Scientist: The target is an Rpn family recombination-promoting nuclease/putative transposase from Cyanophyceae.

Target sequence: MYDSTCKFIAANFKRDVATWLLGKPMELTELKPSELSLEPIRADSLIFLESEDLVLHIEFQTDPDEDIPFRMLDYRLRVHRRYPDKEMHQVVIYLRPNRSSLVYQNVFELSGTRHEFRIIRMWEMPYEPLLEAPGLLPFAVLSLESDREMVLEK

Starting minibinder: MSKKEKLSRLISIILYSLKEYFNIPDDEFEELQKELKKIMEESEDIYKDQFLLLLEALEKFPARQ

Predicted complex (target, then binder):
């Protein structure tokens, strides 16, 4: 629910999302998973955005999922197969505080294979940058759910 | 400043930024303000419920031209 609703923001405020996750405003269009021959287990929680030169892959997660590192590699390979000349940027965004070590795992490893991806934990994010773009405004609420707020109460 | 006071100030900033960027009718904006205040007072998960309500507003109202 939570994570599928965040897909709406990524799909409809692509320029804001590009500024946030890629550091600059960019014209992006949605890439349908069917174009990558994917059978997504959680299609509602992920989105692919693309330009001529890159693919941005975003996973919104409410709860940790052990399969995320494997899926990041799987999707990386499928995107490379379809668009061998594009850069790929992959980001997992965790929406609510969780103490599991899984929300820190940014690597998939097998013998002879290592794949890194980016993680954002919303409760660790400062809210100020999120106020700078209209599509990001709701995310600023999630940034205040951090235990770091307890220190500021003194 | 308490957590509740800090969140309340952030919500106010967000609301007026939403009004600036989106065509939200005045009566809908007033209802949104009332609902966010109610969430602050009554909700068991104020962060989730406010996030979802703000997302609903983004989904419902078009950006200004």
């Amino acid at each position: 629910m939570y994570d599928s609703t965040c897909k709406f923001i990524a799909a409809n405020f692509k320029r804001d999302v590009a500024t946030w996750l890629l550091g600059k405003p960019m014209e992006l269009t949605e890439l349908k998973p069917s174009e990558l021959s994917l059978e997504p287990i959680r299609a509602d929680s992920l989105i692919f955005l693309e330009s001529e030169d890159l693919v941005l892959h975003i996973e919104f997660q409410t709860d940790p999922d052990e399969d995320i590192p494997f899926r990041m590699l799987d999707y990386r390979l499928r995107v490379h197969r379809r668009y061998p000349d594009k850069e790929m940027h992959q980001v997992v965004i965790y929406l609510r505080p969780n103490r599991s070590s899984l929300v820190y795992q940014n690597v998939f490893e097998l013998s002879g294979t290592r794949h890194e991806f980016r993680i954002i934990r919303m409760w660790e994010m400062p809210y100020e940058p999120l106020l700078e773009a209209p599509g990001l405004l709701p995310f600023a609420v999630l940034s205040l759910e951090s235990d770091r707020e307890m220190v500021l109460e003194k | 400043m308490s957590k509740k006071e800090k969140l309340s100030r952030l919500i106010s900033i967000i609301l007026y930024s939403l009004k600036e960027y989106f065509n939200i009718p005045d009566d809908e904006f007033e209802e949104l303000q009332k609902e966010l205040k109610k969430i602050m007072e009554e909700s068991e998960d104020i962060y989730k419920d406010q996030f979802l309500l703000l997302l609903e507003a983004l989904e419902k109202f078009p950006a200004r031209q």

Colleague: All structures and binding effects here are predictions from modelled interfaces, not measurements.

Scientist: What do L10F and E59V do to the starting binder?

Colleague: Predicted affinity falls, so the start remains the current lead. In helix 1, binder Leu10 lies against the target's Tyr127, Leu131, Ala140 and Leu144. Phenylalanine loses Ala140, perhaps because a flat ring fits this hydrophobic patch less well. In helix 3, binder Val59 meets target Phe8 as glutamate does. Either mutation could be responsible.

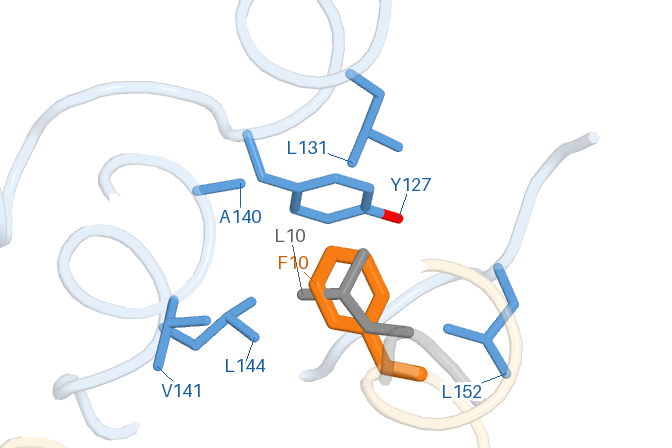
L10F near target Tyr127, Leu131 and Leu144, with the old side chain gray, the new one orange and target residues blue. The close-ups each come from a single predicted structure, whose polar contacts are dashed; only those that persist from model to model count as bonds in the text.

Scientist: What about L10P with L58M?

Colleague: The calculation strongly disfavors them and gives no reliable placement for the binder. Proline lacks the backbone NH needed for helical hydrogen bonding, so it may distort helix 1 where Leu10 meets the target. That could mask any effect of replacing binder Leu58, which touches target Phe13, Gly135 and Pro138.

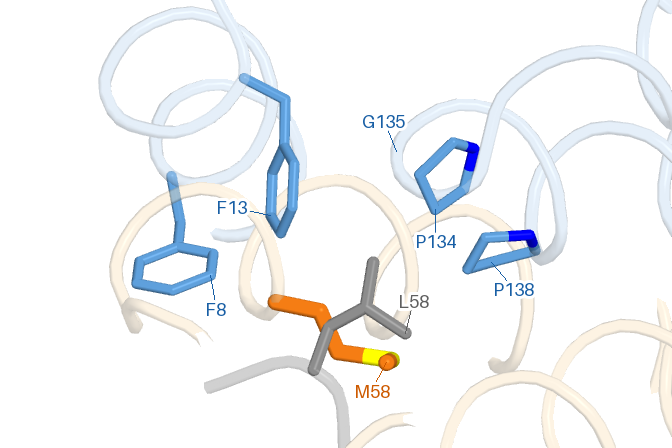
L58M overlaid on the earlier pose, near target Phe13, Gly135 and Pro138.

Scientist: And K3E with L10I?

Colleague: This design is far less likely to bind, by the model, and its position is uncertain. Binder Lys3 sits against target Glu149, so a glutamate there could be repelled. Isoleucine branches closer to the backbone than leucine and may fit poorly beside target Leu131 and Ala140. Neither mutation is kept.

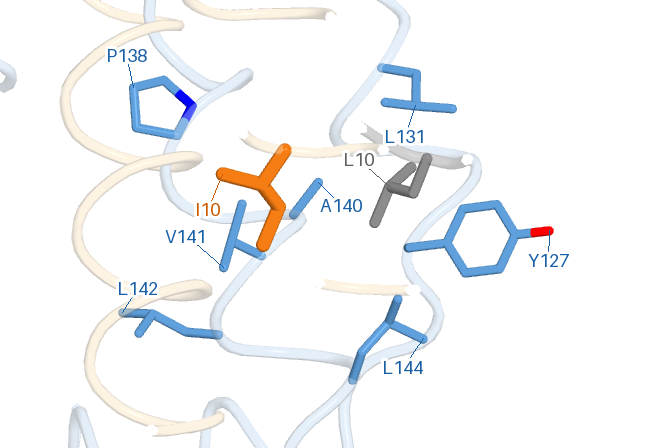
L10I overlaid on the earlier pose, near target Tyr127, Leu131 and Ala140.

Scientist: How does I13R with L58M fare?

Colleague: Predicted affinity rises, and this becomes the current lead. Binder Ile13 only grazes target Leu131, whereas the longer arginine lies against target Tyr127 and hydrogen-bonds to it. Binder Met58 keeps target Phe13 and Pro138 but loses Gly135. The new hydrogen bond is a plausible source of the gain, though the flexible methionine may contribute.

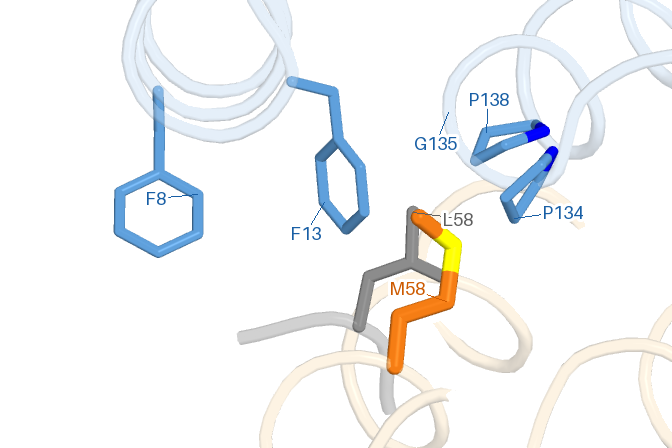
L58M beside target Phe13, Gly135 and Pro138.

Scientist: From that lead, what happens with I11M and F51R?

Colleague: The pair is predicted to be very harmful, leaving no dependable bound structure. Binder Ile11 touches target Leu144, while Phe51, in helix 3, nestles among the target's Tyr2, Thr5, Cys6, Ile9, Pro138 and Leu142. Burying arginine's charge in that largely nonpolar pocket is probably costly, although its effect is not isolated.

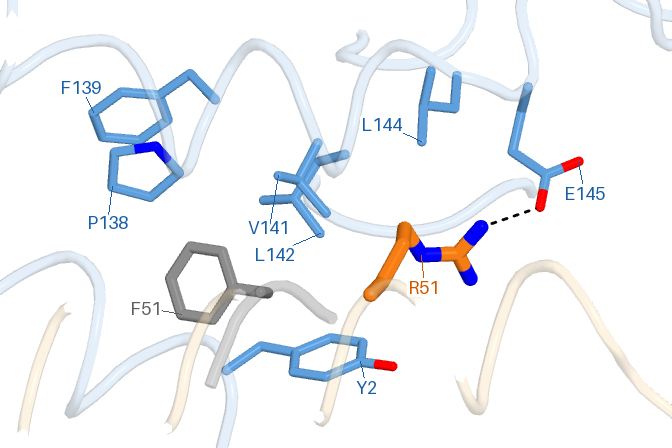
F51R with target Tyr2, Pro138 and Leu142.

Scientist: What of I14V and Y21K, both in helix 1?

Colleague: They are computed to be unfavorable. Binder Ile14 reaches target Leu131, Leu137, Ala140 and Val141, but the smaller valine retains only Leu131. Binder Lys21 still lies along target Glu132, Ala133 and Pro134, yet lacks tyrosine's hydrogen bonds to the backbone of target Leu131 and Glu132. Both losses could matter.

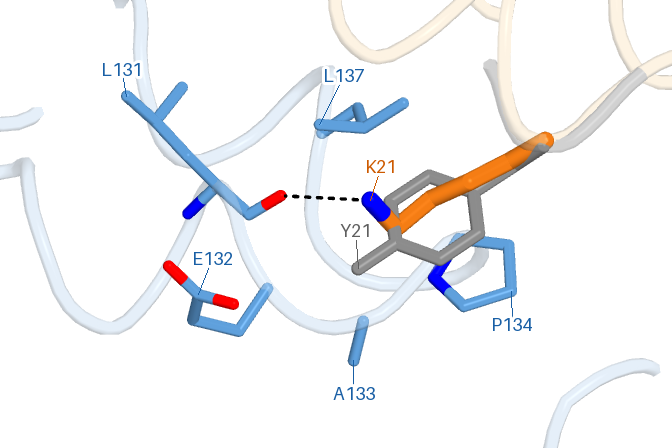
Y21K beside target Leu131, Glu132, Ala133 and Pro134.

Scientist: Suppose the mutations are Y21G and E59I.

Colleague: Predicted affinity falls sharply, and the model cannot place the binder with confidence. Glycine removes both the ring and the hydrogen-bonding hydroxyl of binder Tyr21, and it tends to loosen helices. That seems a likelier cause than putting isoleucine next to target Phe8, but the two are not separated.

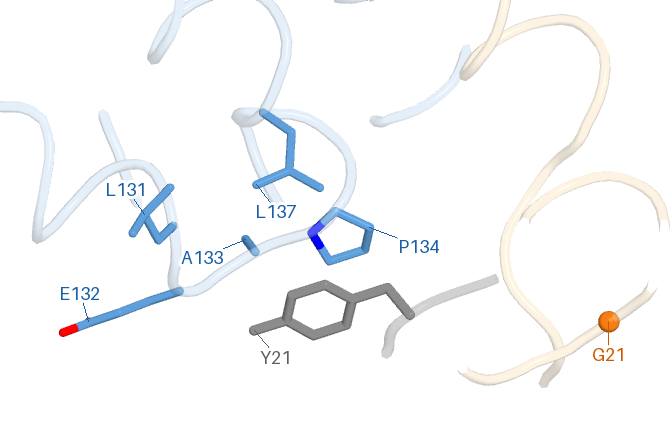
Y21G overlaid on the earlier pose, near target Leu131, Glu132 and Pro134.

Scientist: How about L18F with F22I?

Colleague: The calculation heavily disfavors this design, and no clear binding arrangement emerges. In the current lead, Leu18 rests on target Leu137, and Phe22, in the loop after helix 1, meets target Phe13 and Pro134. Both replacements remain hydrophobic, which suggests that size and shape matter here too.

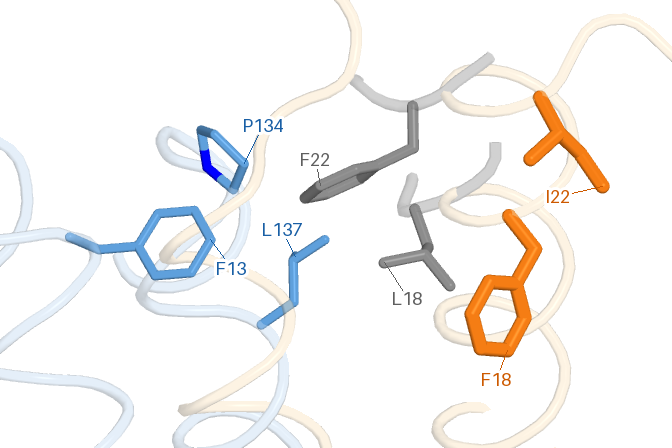
L18F and F22I overlaid on the earlier pose, near target Phe13, Pro134 and Leu137.

Scientist: What do Y47T and L55F do in helix 3?

Colleague: Together they are predicted to be helpful, and both enter the current lead. Binder Tyr47 lies against target Leu144 and Glu145, whereas threonine touches target Leu142 and hydrogen-bonds to Glu145. Binder Phe55 keeps leucine's partners, target Thr5, Phe8 and Ile9, and its larger ring may cover them more fully. Either could supply the gain.

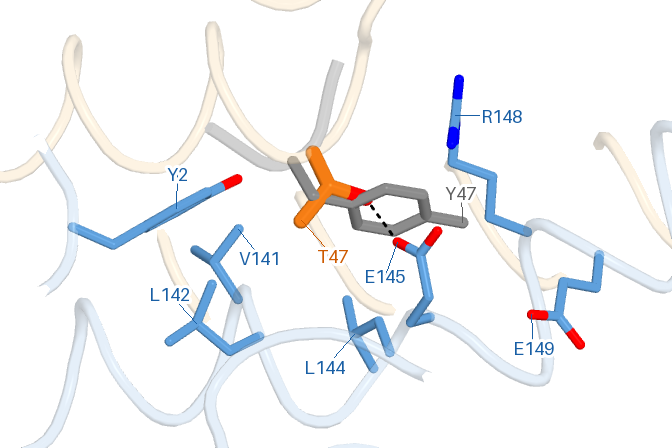
Y47T near target Leu142, Leu144 and Glu145.

Scientist: And L36H with T47Y, which puts the tyrosine back?

Colleague: Predicted affinity rises, making this the current lead. Binder Tyr47 gives up threonine's hydrogen bond and returns to target Leu144 and Glu145. Position 36, in binder helix 2, has no consistent target contact as leucine or histidine. Elsewhere, binder Leu54 gains target Pro138 while other contacts disappear, so the contacts offer no clear explanation. Threonine at 47 is evidently dispensable.

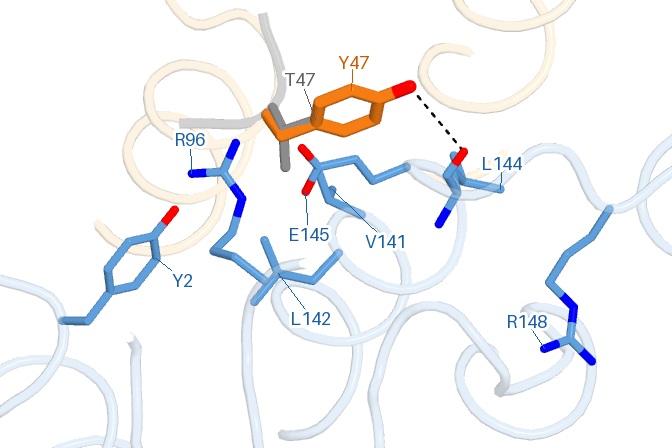
T47Y near target Leu142, Leu144 and Glu145.

Scientist: What is the outcome for F51I with L54N?

Colleague: Binding is much less likely, by the model, with no trustworthy structure to inspect. Isoleucine takes away the binder's ring between target Tyr2 and Pro138. Asparagine puts a polar amide where binder Leu54 meets target Leu137, Pro138 and Val141. Both plausibly weaken the hydrophobic face of helix 3.

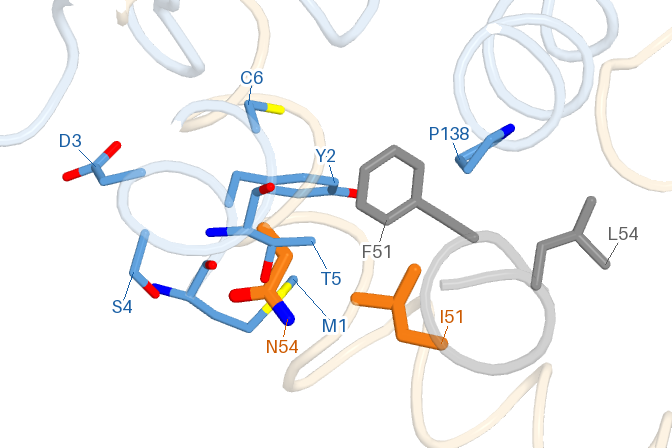
F51I and L54N overlaid on the earlier pose, near target Tyr2, Thr5, Cys6 and Pro138.

Scientist: And for Y21L with D45Q?

Colleague: That pair is predicted to be harmful. Binder Leu21 still touches target Ala133 and Pro134, but has no hydroxyl to bond with the target backbone. In a binder loop, Asp45 forms a salt bridge with target Arg96, whereas neutral glutamine finds no lasting partner. Losing either polar interaction could explain the decline.

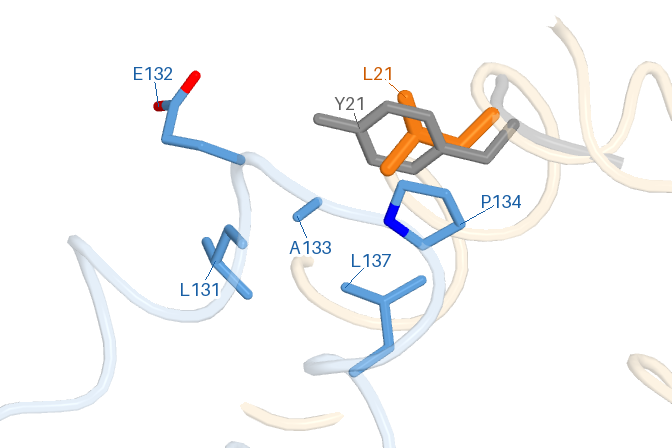
Y21L beside target Glu132, Ala133 and Pro134.

Scientist: What if I14V comes with Q50F?

Colleague: Predicted affinity is about unchanged, and the current lead stays. Binder Val14 keeps target Leu131 and Leu137 but loses Ala140 and Val141. Binder Phe50 settles against that same Val141, which glutamine only brushes. The ring may offset the loss, or valine may cost little, which would implicate Y21K in the earlier pairing.

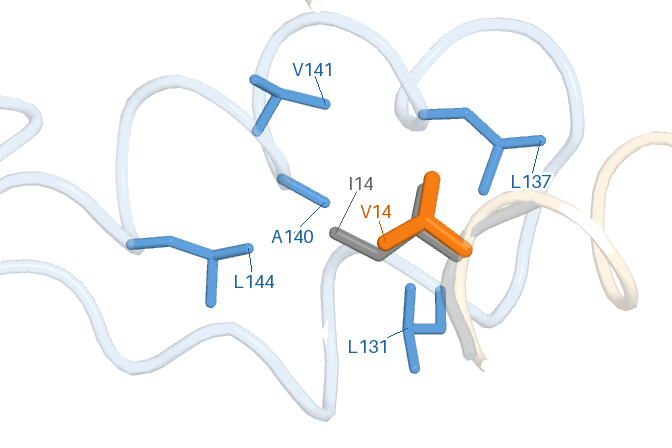
I14V among target Leu131, Leu137, Ala140 and Val141.

Scientist: How do L7M and F22W compare with the lead?

Colleague: They are computed to be highly unfavorable. Binder Met7 loses leucine's contact with target Leu144. Binder Trp22 still meets target Phe13 and Pro134, but the neighboring binder Tyr21 loses its hydrogen bond to target Leu131, and the salt bridge to target Arg96 disappears. The bulkier ring may shift the binder, though L7M could share the blame.

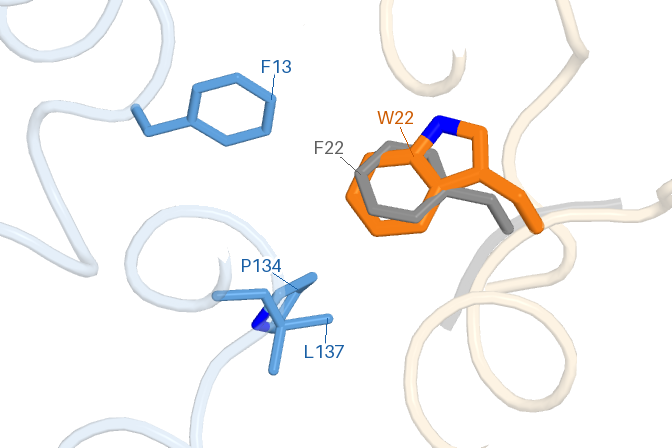
F22W with target Phe13, Pro134 and Leu137.

Scientist: What about K48M with F51I?

Colleague: Predicted affinity falls steeply. Binder Met48 keeps lysine's contacts with target Met1 and Tyr2 and adds Thr5. Binder Ile51, however, touches only target Val141 and Leu142, giving up Tyr2, Thr5, Cys6 and Pro138. Helix 1 also loses its hydrogen bond to target Tyr127. An underfilled pocket would fit both designs containing F51I.

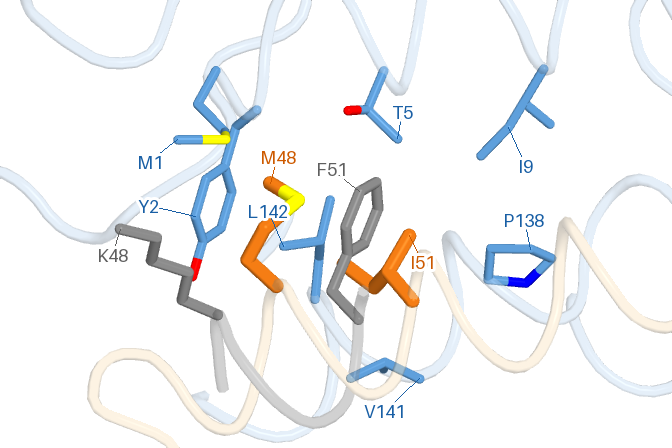
F51I and K48M near target Met1, Tyr2, Thr5 and Leu142.

Scientist: And S17F with F51M?

Colleague: These are strongly disfavored by the calculation, and the binding geometry is unresolved. The binder's small Ser17 sits against target Leu137, where phenylalanine might crowd the interface. Methionine keeps binder position 51 hydrophobic, but a flexible chain may be a poor substitute for a rigid ring.

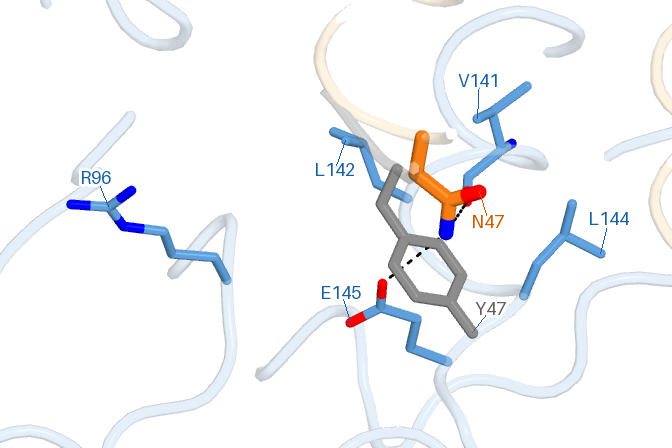
F51M among target Tyr2, Cys6, Pro138 and Leu142.

Scientist: What happens with S17D and L18Y?

Colleague: The design is far less likely to bind, by the model. Binder Asp17 loses serine's contact with target Leu137, an unsuitable neighbor for a charge. Binder Tyr18 keeps that leucine as a partner and adds a hydrogen bond to the backbone of target Pro134.

That skips a design, so let me restore the order. Before those two comes Y47N with L54W, which is predicted to be very harmful and has no reliable pose. Asparagine removes the binder ring lying against target Leu144 and Glu145, while tryptophan may be too large for the space beside target Leu137, Pro138 and Val141. The design with S17F and F51M follows it, and neither replaces the current lead.

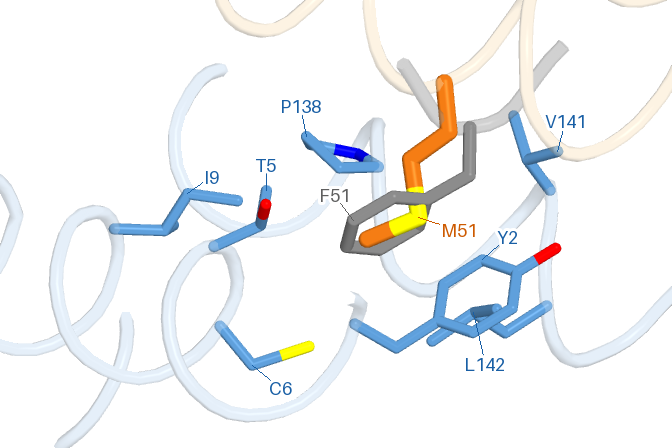
F51M with target Tyr2, Thr5, Cys6, Pro138 and Leu142.

Scientist: Returning to S17D and L18Y, what else changes?

Colleague: Binder Arg13 loses its hydrogen bond to target Tyr127, and binder Ile14 loses target Leu131 and Ala140. Binder Asp45 also comes near the like charge of target Glu145. The large predicted fall may reflect a shifted helix 1, at a cost that the new hydrogen bond cannot repay.

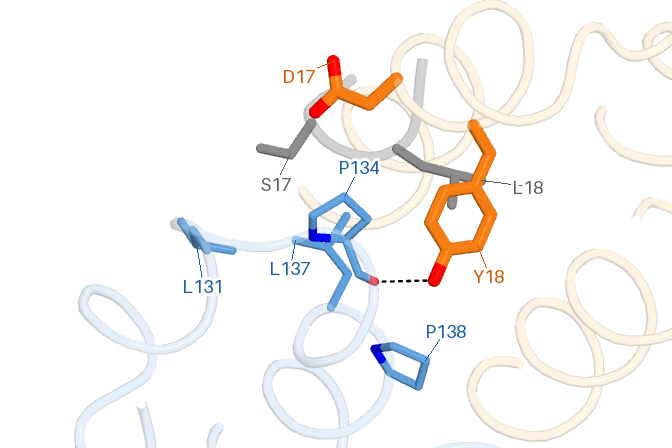
L18Y and S17D near target Leu131, Pro134 and Leu137.

Scientist: What do I14L and F22Y do?

Colleague: Predicted affinity falls. Binder Leu14 trades target Leu137 for Tyr127. Binder Tyr22 keeps target Phe13 and Pro134 and hydrogen-bonds to the proline's backbone. Meanwhile, target Tyr127 bonds to the backbone of binder Leu10 instead of binder Arg13. These mixed changes do not clearly explain the result.

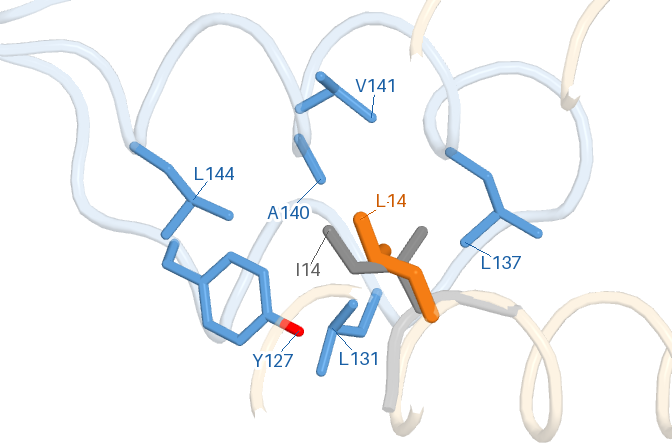
I14L among target Tyr127, Leu131, Leu137 and Val141.

Scientist: Which design ranks highest overall?

Colleague: The one carrying I13R, L36H, L55F and L58M, with predicted affinity far above the start: MSKKEKLSRLISRILYSLKEYFNIPDDEFEELQKEHKKIMEESEDIYKDQFLLLFEAMEKFPARQ

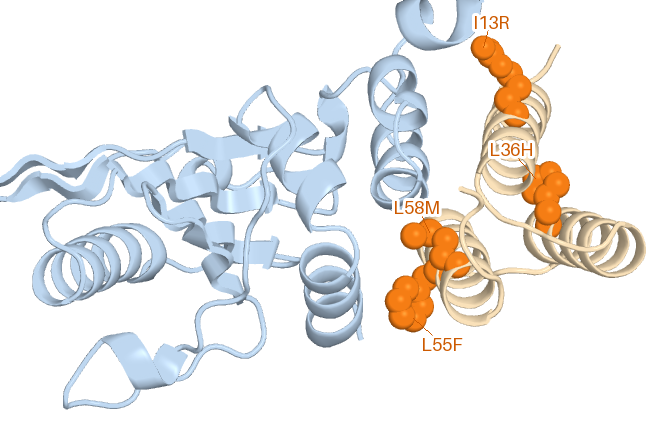
The final complex, with the target pale blue, the binder pale orange and side chains that differ from the start as orange spheres.

Scientist: So what does this target want from a binder?

Colleague: The predictions favor closely fitted hydrophobic faces on binder helices 1 and 3. Helix 3 offers aromatic Phe51 to the pocket around target Tyr2 and Pro138, supported by binder Tyr47, Leu54, Phe55 and Met58. Helix 1 supplies aliphatic Leu10, Ile14 and Leu18 and a small Ser17, followed by Phe22 in the loop. The favored polar links join binder Arg13 to target Tyr127, binder Tyr21 to the target backbone, and binder Asp45 to target Arg96.

Since the mutations come in pairs, individual preferences are inferred. Still, the predictions argue against proline or glycine in helix 1, charged or polar groups in the hydrophobic patches, losing the ring at binder positions 21 or 51, and extra bulk at 17, 18, 22 or 54.